Interviewer: What is the target?

Designer: The osmotically inducible protein OsmC from Flavobacteriales, possibly just one domain of it. The site is a mostly helical surface, with greasy side chains bordered by lysine and arginine.

Interviewer: Here is the target sequence: MSENRNVTVELGPSGFKSSISVGSHVLISDEPESVGGTDLGPSPYELLASGLGACTVMTVRMYATIKKWDLKEVKVNVSHRKEDSEDGKTKIDIFSREIQFFGDFDEKQHERMLNIAKKCPVHKTLSASAKIETTHIH

And the starting minibinder, 72 residues long: GIESFANMSPEEKAEKIEELKKKLKEIIKKLGDSDFPANFIQSLLDDLDSGNAEDLEDLIDIVEALIDYFLQ

Predicted complex (target, then binder):
């Protein structure tokens, strides 16, 4: 039985290097040296891109399994950038995905897998407004 | 299939969509509160609710395949 586990992030007295814990899993986040980090882990936006990428490949894999298509591998490259909005008042975040399906597929199968990749739930969350609630614990 | 749905009346399409939504809810109940599989199926359910999905016929196709896979 899976449950929504807390993600705990701790940063010590200095720098950007942070420890990320989820259950028994530990990851490191940081920033590049060019901006004052120690480059020992992905940045916050790279972690967002990683979540989108993971959801993308899991969604395509589930679809291929359900359709009994012989998907050997799926690979996605995810990048992030900021651009000005059309009215120029704000910045918008652009996540770009480059997806490759490995296997013997015709054009219709490629199109369907691409369309299914766009339905991954993290894609929906990132393309819409999310509510963020903040509390302070003394 | 897909051409069958396209040729339905608006009333028949609405009835078909409600049937598919009911079966997706049944699958979600069987899976429990898992993160990925339940979230994916919930996303498809939300798309059916909107009624304006860009590729509605493709959506119907994957939903029917999911139903066959999980509910046999």
């Amino acid at each position: 039985m899976s449950e929504n586990r807390n993600v705990t992030v701790e940063l010590g007295p200095s720098g950007f290097k942070s420890s990320i814990s989820v259950g028994s899993h530990v990851l490191i986040s940081d920033e590049p040296e060019s901006v004052g980090g120690t480059d020992l882990g992905p940045s916050p936006y790279e972690l967002l891109a990683s979540g989108l990428g993971a959801c993308t490949v899991m969604t395509v894999r589930m679809y291929a399994t359900i359709k009994k298509w012989d998907l050997k591998e799926v690979k996605v490259n995810v990048s992030h950038r900021k651009e000005d909005s059309e009215d120029g008042k704000t910045k918008i975040d652009i996540f770009s995905r480059e997806i490759q399906f490995f296997g013997d597929f015709d054009e219709k199968q490629h199109e369907r897998m691409l369309n299914i990749a766009k339905k991954c739930p993290v894609h929906k969350t990132l393309s819409a407004s999310a509510k963020i609630e903040t509390t302070h614990i003394h | 299939g897909i051409e069958s749905f396209a040729n339905m009346s608006p009333e028949e399409k609405a009835e078909k969509i409600e049937e598919l939504k009911k079966k997706l809810k049944e699958i979600i109940k069987k899976l429990g509160d898992s993160d990925f599989p339940a979230n994916f199926i919930q996303s498809l359910l939300d798309d059916l609710d909107s009624g304006n999905a860009e590729d509605l016929e493709d959506l119907i196709d994957i939903v029917e395949a999911l139903i066959d896979y999980f509910l046999q």

How do they meet?

Designer: Mainly through binder helices 3 and 4. The structures and all effects on binding are computed, not measured.

Interviewer: Suppose the first round puts D33W and L44D into the binder. D33 hydrogen-bonds to target S2's backbone, and L44 grazes target K119. What would happen?

Designer: Predicted binding would weaken. Neither new residue holds a steady contact. The lost hydrogen bond may matter, as may putting charge in leucine's place.

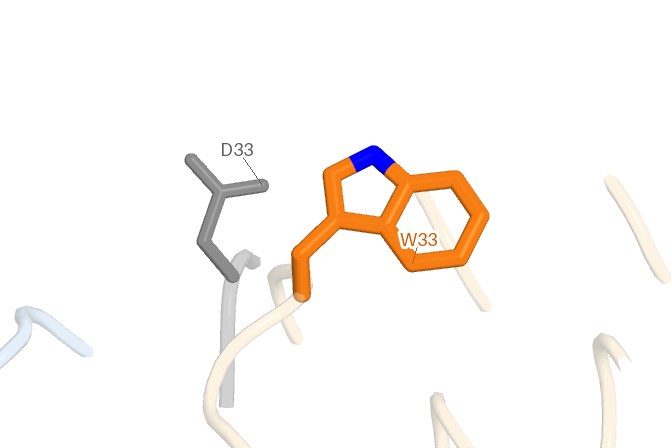
D33W, old side chain gray and new orange, with no target residue (blue in other close-ups) near enough to draw. The close-ups each come from a single predicted structure, whose polar contacts are dashed; the discussion ignores those that don't recur across predictions.

Interviewer: Binder I62 rests against target Y63 and I116. Describe how I62M compares with the starting design.

Designer: It is predicted to bind about equally well. Methionine keeps both partners, so one greasy side chain seems to substitute for another here.

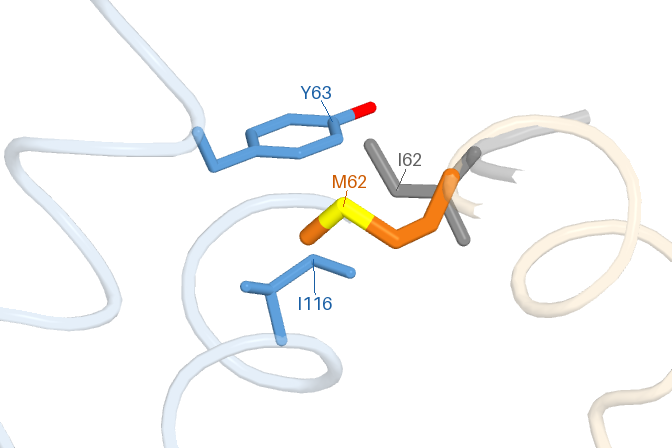
I62M with target Y63 and I116.

Interviewer: Would D35K with F40V strengthen the grip? Loop residue D35 brushes target N4, while F40 lies against target T59, M62 and P121.

Designer: No, predicted binding stays roughly where it was. K35 has no lasting contact, and valine keeps F40's partners, suggesting the ring is dispensable here.

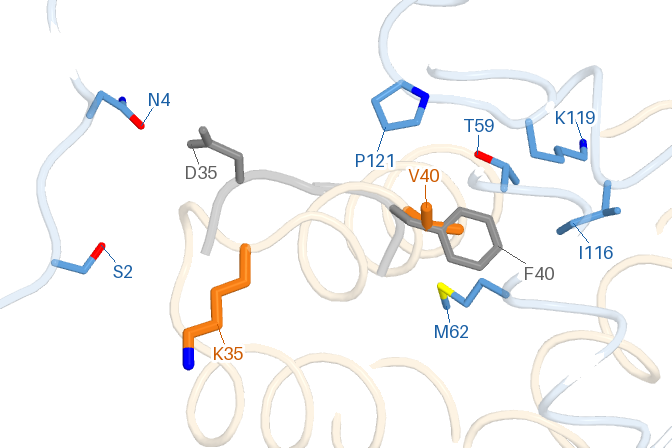
F40V and D35K, with target residues including N4, T59, M62 and P121.

Interviewer: What happens with D47E and A65F? D47 forms a salt bridge with target K119, and A65 only just reaches target I66 and K67.

Designer: Binding probably improves, and this becomes the current lead. E47 keeps the bridge, F65 settles against I66 and K67, and binder D58 gains a hydrogen bond to target N115. Longer reach may help at either position.

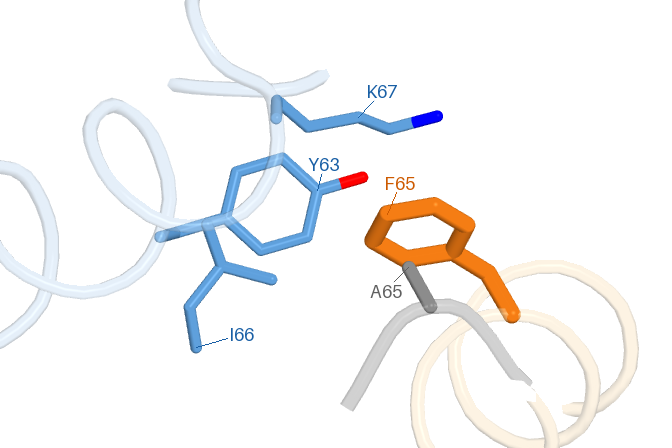
A65F with target Y63, I66 and K67.

Interviewer: What's the outcome of F40V with Y69R? F40 now touches target T59, M62, I116 and K119; Y69 leans on target I66.

Designer: A large predicted reduction, with no reliable pose. F40V was tolerated earlier, so suspicion falls on putting a charged arginine against I66, though the lead has changed since.

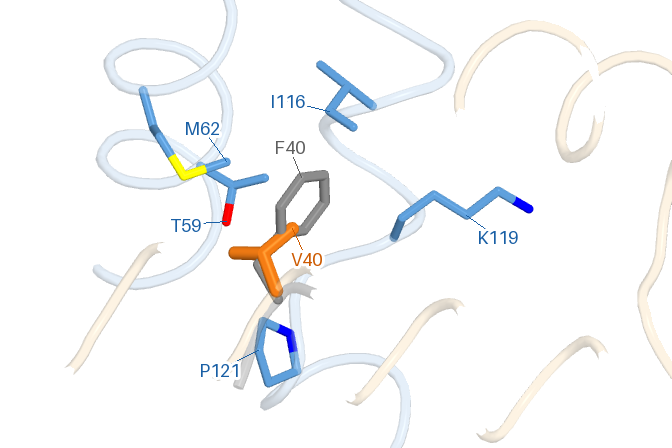
F40V with target T59, M62, I116, K119 and P121.

Interviewer: Suppose we introduce F36K and N39Q. F36 covers target M58, T59 and M62, and N39 touches target P121.

Designer: Predicted binding would weaken sharply, leaving the binder's placement uncertain. Burying lysine among methionines should be costly, but this round cannot separate the mutations.

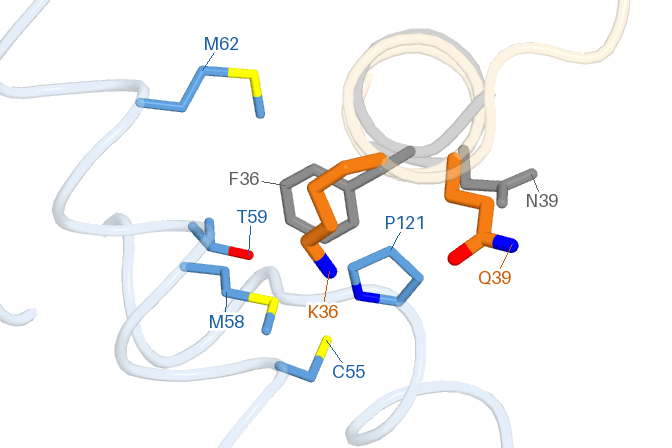
F36K and N39Q with target C55, M58, T59, M62 and P121.

Interviewer: Describe how F40N with F65G compares with the current lead. F40 sits on the patch around target M62, and F65 on target I66 and K67.

Designer: It is predicted to bind far more weakly, without a dependable pose. Both mutations remove nonpolar surface, and glycine may also loosen helix 4.

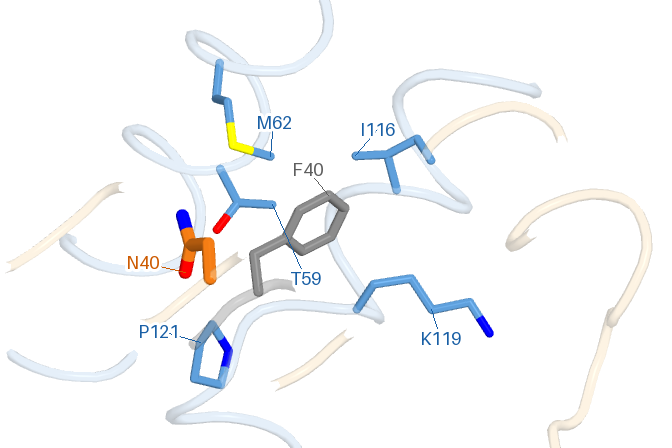
F40N with target T59, M62, I116, K119 and P121.

Interviewer: Would L59H with F70N tighten the hold? Binder L59 contacts target K119, and F70 contacts target I66.

Designer: No, the predicted grip is much weaker, and no convincing pose emerges. More polar side chains could spoil these contacts or the binder's own packing.

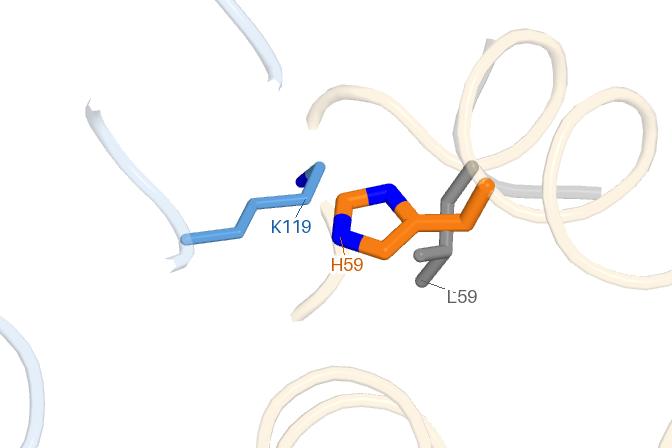
L59H overlaid on the current lead's pose, with target K119.

Interviewer: What happens with L44I and Y69K? L44 now rests on target K119, and Y69 on target I66.

Designer: Binding probably deteriorates greatly. Neither replacement keeps a steady contact, and binder D61 trades its salt bridge with target R112 for one with K67. A positive charge at 69 again looks suspect, though L44I may contribute.

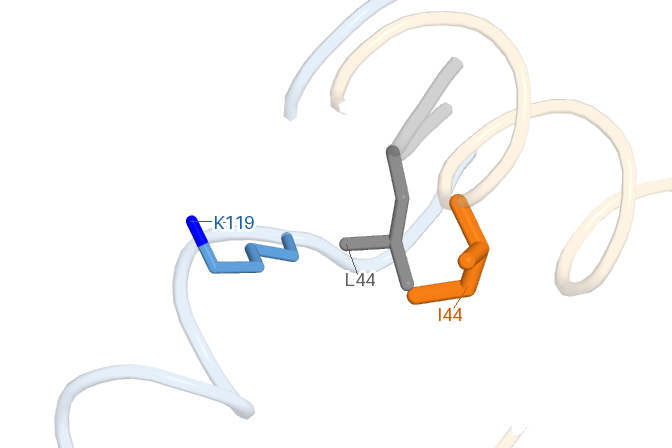
L44I with target K119.

Interviewer: What's the outcome of I62M on the current lead, where I62 touches target R112 and I116?

Designer: A large predicted reduction, although the same mutation was neutral earlier. Methionine meets target Y63, I116 and K119, while binder D46 loses target K124 and D58 loses target N115. Perhaps it displaces contacts that the starting design lacked.

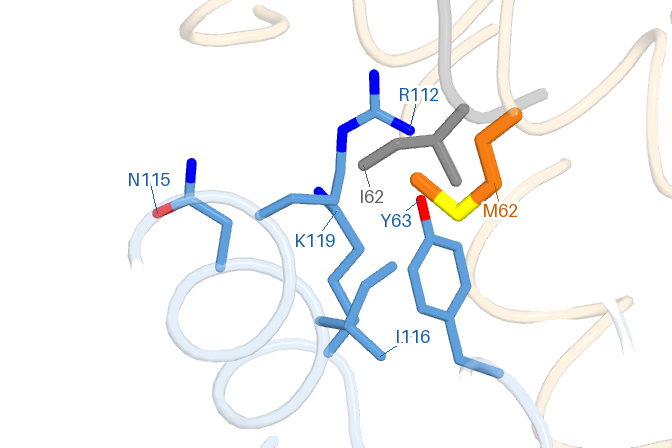
I62M with target Y63, R112, N115, I116 and K119.

Interviewer: Suppose the binder gets L66E and F70V. Both original residues lie against target I66.

Designer: Binding would probably fall steeply, and the pose becomes uncertain. A charge and a smaller side chain presumably cover that isoleucine poorly.

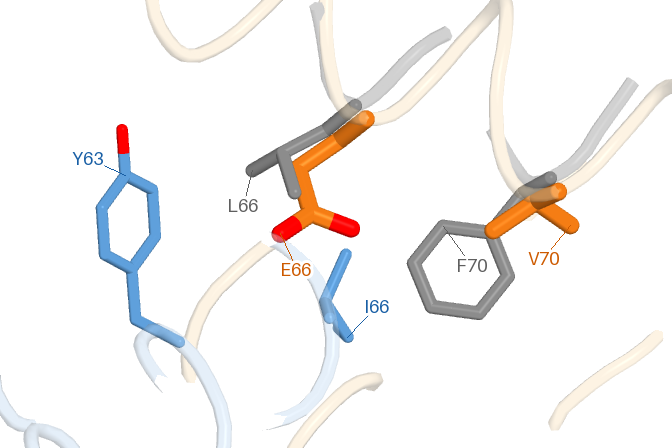
L66E and F70V overlaid on the current lead's pose, with target Y63 and I66.

Interviewer: Describe how F36A with L66E compares. F36 covers target M58, T59 and M62; L66 meets target I66.

Designer: It is expected to bind far more weakly than the current lead, with no trustworthy placement. Each helix loses a hydrophobic contact residue, and either loss might suffice.

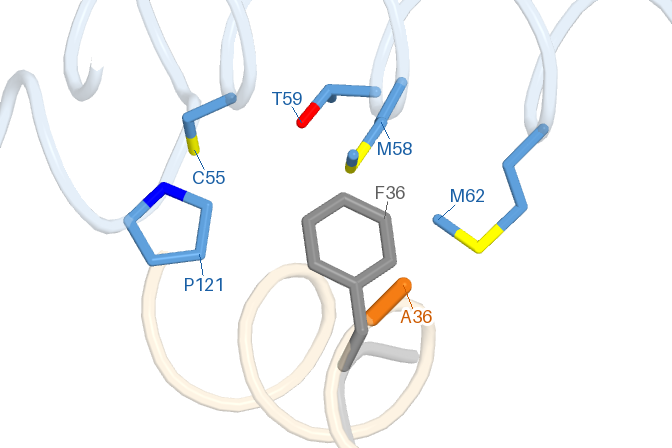
F36A overlaid on the current lead's pose, with target C55, M58, T59, M62 and P121.

Interviewer: Would N39Q alone strengthen the grip? N39 sits against target P121.

Designer: Yes, it strengthens predicted binding and is carried forward. Glutamine stays on P121, and binder S43 regains a hydrogen bond to target K119's backbone, so the extra length may seat helix 3 better. This also implicates F36K in the earlier pairing.

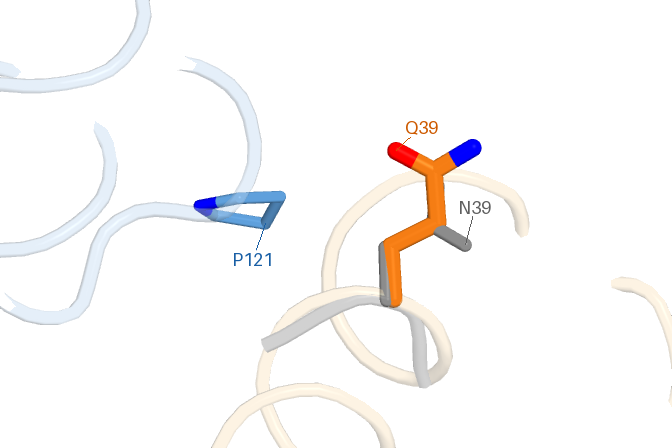
N39Q with target P121.

Interviewer: What happens with S43V and F65D? S43 makes that bond to target K119, and F65 lies on target I66 and K67.

Designer: Binding probably improves, giving a new current lead. V43 nestles against target K119, P121 and K124. D65 hydrogen-bonds to target Y63 and forms salt bridges with K67 and R112. Valine plausibly suits proline and the lysines' carbon chains, and aspartate the positive rim, but neither is isolated.

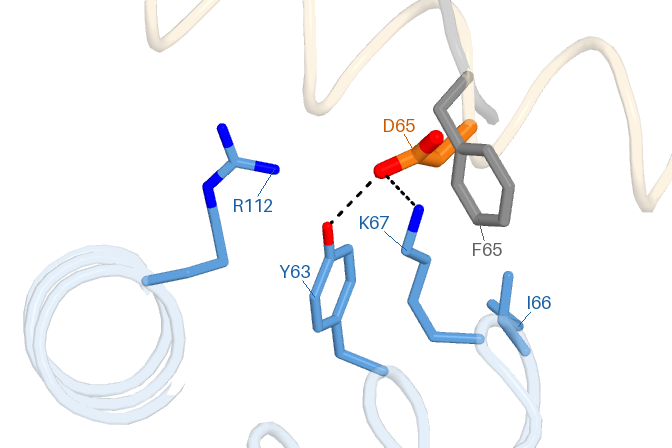
F65D with target Y63, I66, K67 and R112.

Interviewer: What's the outcome of F36Y with Y69V? F36 now touches target C55, M58, T59, M62 and P121, and Y69 still meets target I66.

Designer: A large predicted reduction. Y36 adds hydrogen bonds to target C55 and T59, and V69 still reaches I66, so the contacts don't readily explain it. Burying a hydroxyl or shrinking residue 69 could be costly.

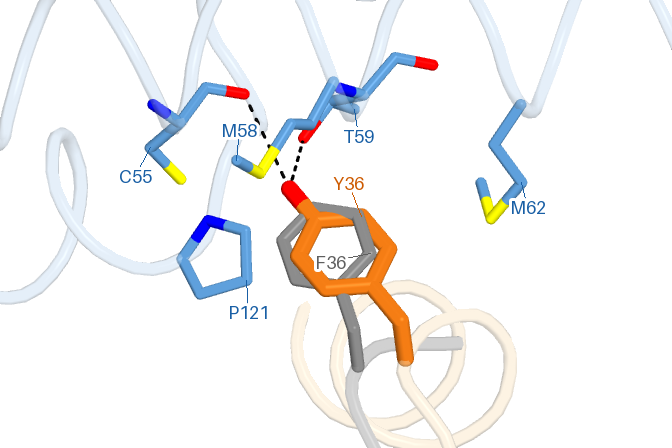
F36Y with target C55, M58, T59, M62 and P121.

Interviewer: Suppose we introduce P37D, where the proline rests on target M62.

Designer: Probably little change at all, so the current lead stays. Aspartate only skims M62, suggesting that proline's contact contributes little.

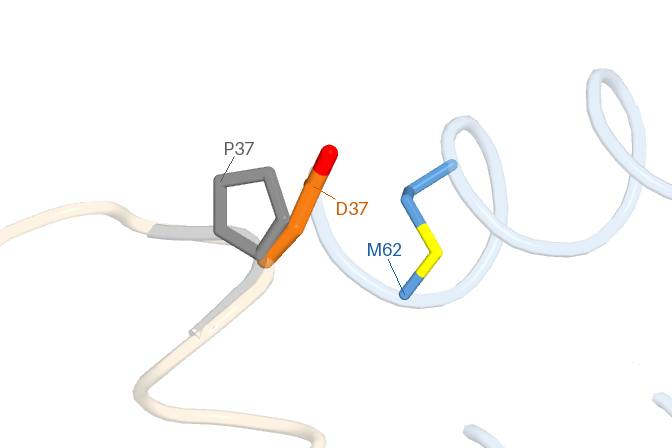
P37D with target M62.

Interviewer: Describe how P37D with F40V compares. P37 touches target M62, and F40 spans target T59, M62, I116, K119 and P121.

Designer: It is predicted to bind much as the current lead does, and isn't kept. D37 touches M62, while V40 retains T59, M62 and P121. A smaller hydrophobic residue again seems sufficient.

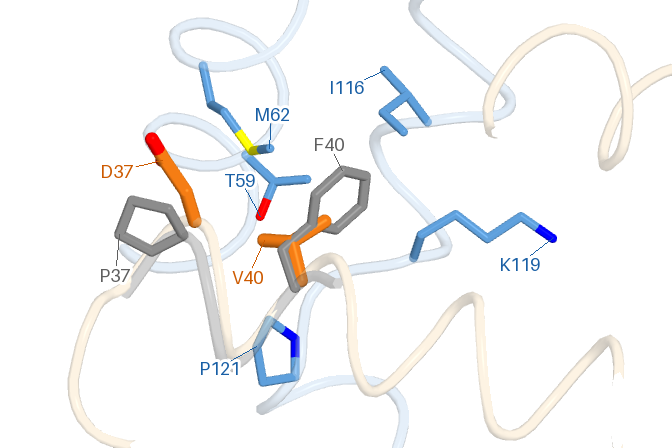
F40V and P37D with target T59, M62, I116, K119 and P121.

Interviewer: Which design comes out best overall?

Designer: The one carrying N39Q, S43V, D47E and A65D, the last by way of phenylalanine. It is predicted to bind far better than the start, with a confidently modelled interface: GIESFANMSPEEKAEKIEELKKKLKEIIKKLGDSDFPAQFIQVLLDELDSGNAEDLEDLIDIVEDLIDYFLQ

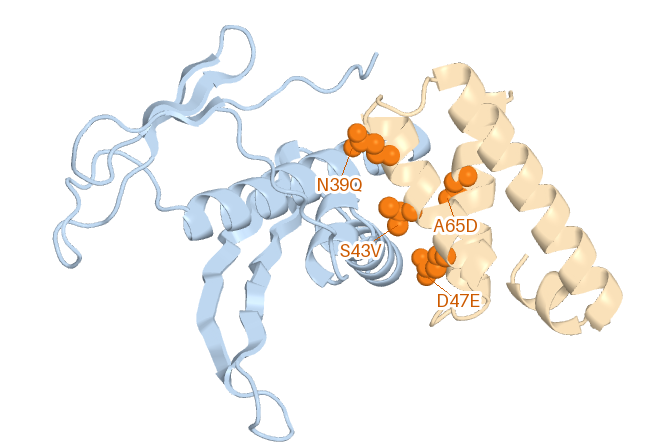
The final complex, target pale blue and binder pale orange, with side chains that differ from the start as orange spheres.

Interviewer: So what does this target want from a binder?

Designer: The predictions favor a hydrophobic center with acidic edges. On helix 3, that means phenylalanine at 36 and phenylalanine or valine at 40, over the target patch around T59 and M62, with Q39 and V43 against target P121. Position 37 accepts proline or aspartate.

On helix 4, they favor I62 against target I116, and L66 and Y69 against target I66. Around the edges, binder D46 and E47 pair with target K124 and K119, D58 and D61 with R112, and D65 with K67 and R112.

They disfavor methionine at 62 once those edge contacts form. They also argue against adding charge or removing bulk at 36, 66 and 69, and against tyrosine at 36, though that evidence comes from paired mutations.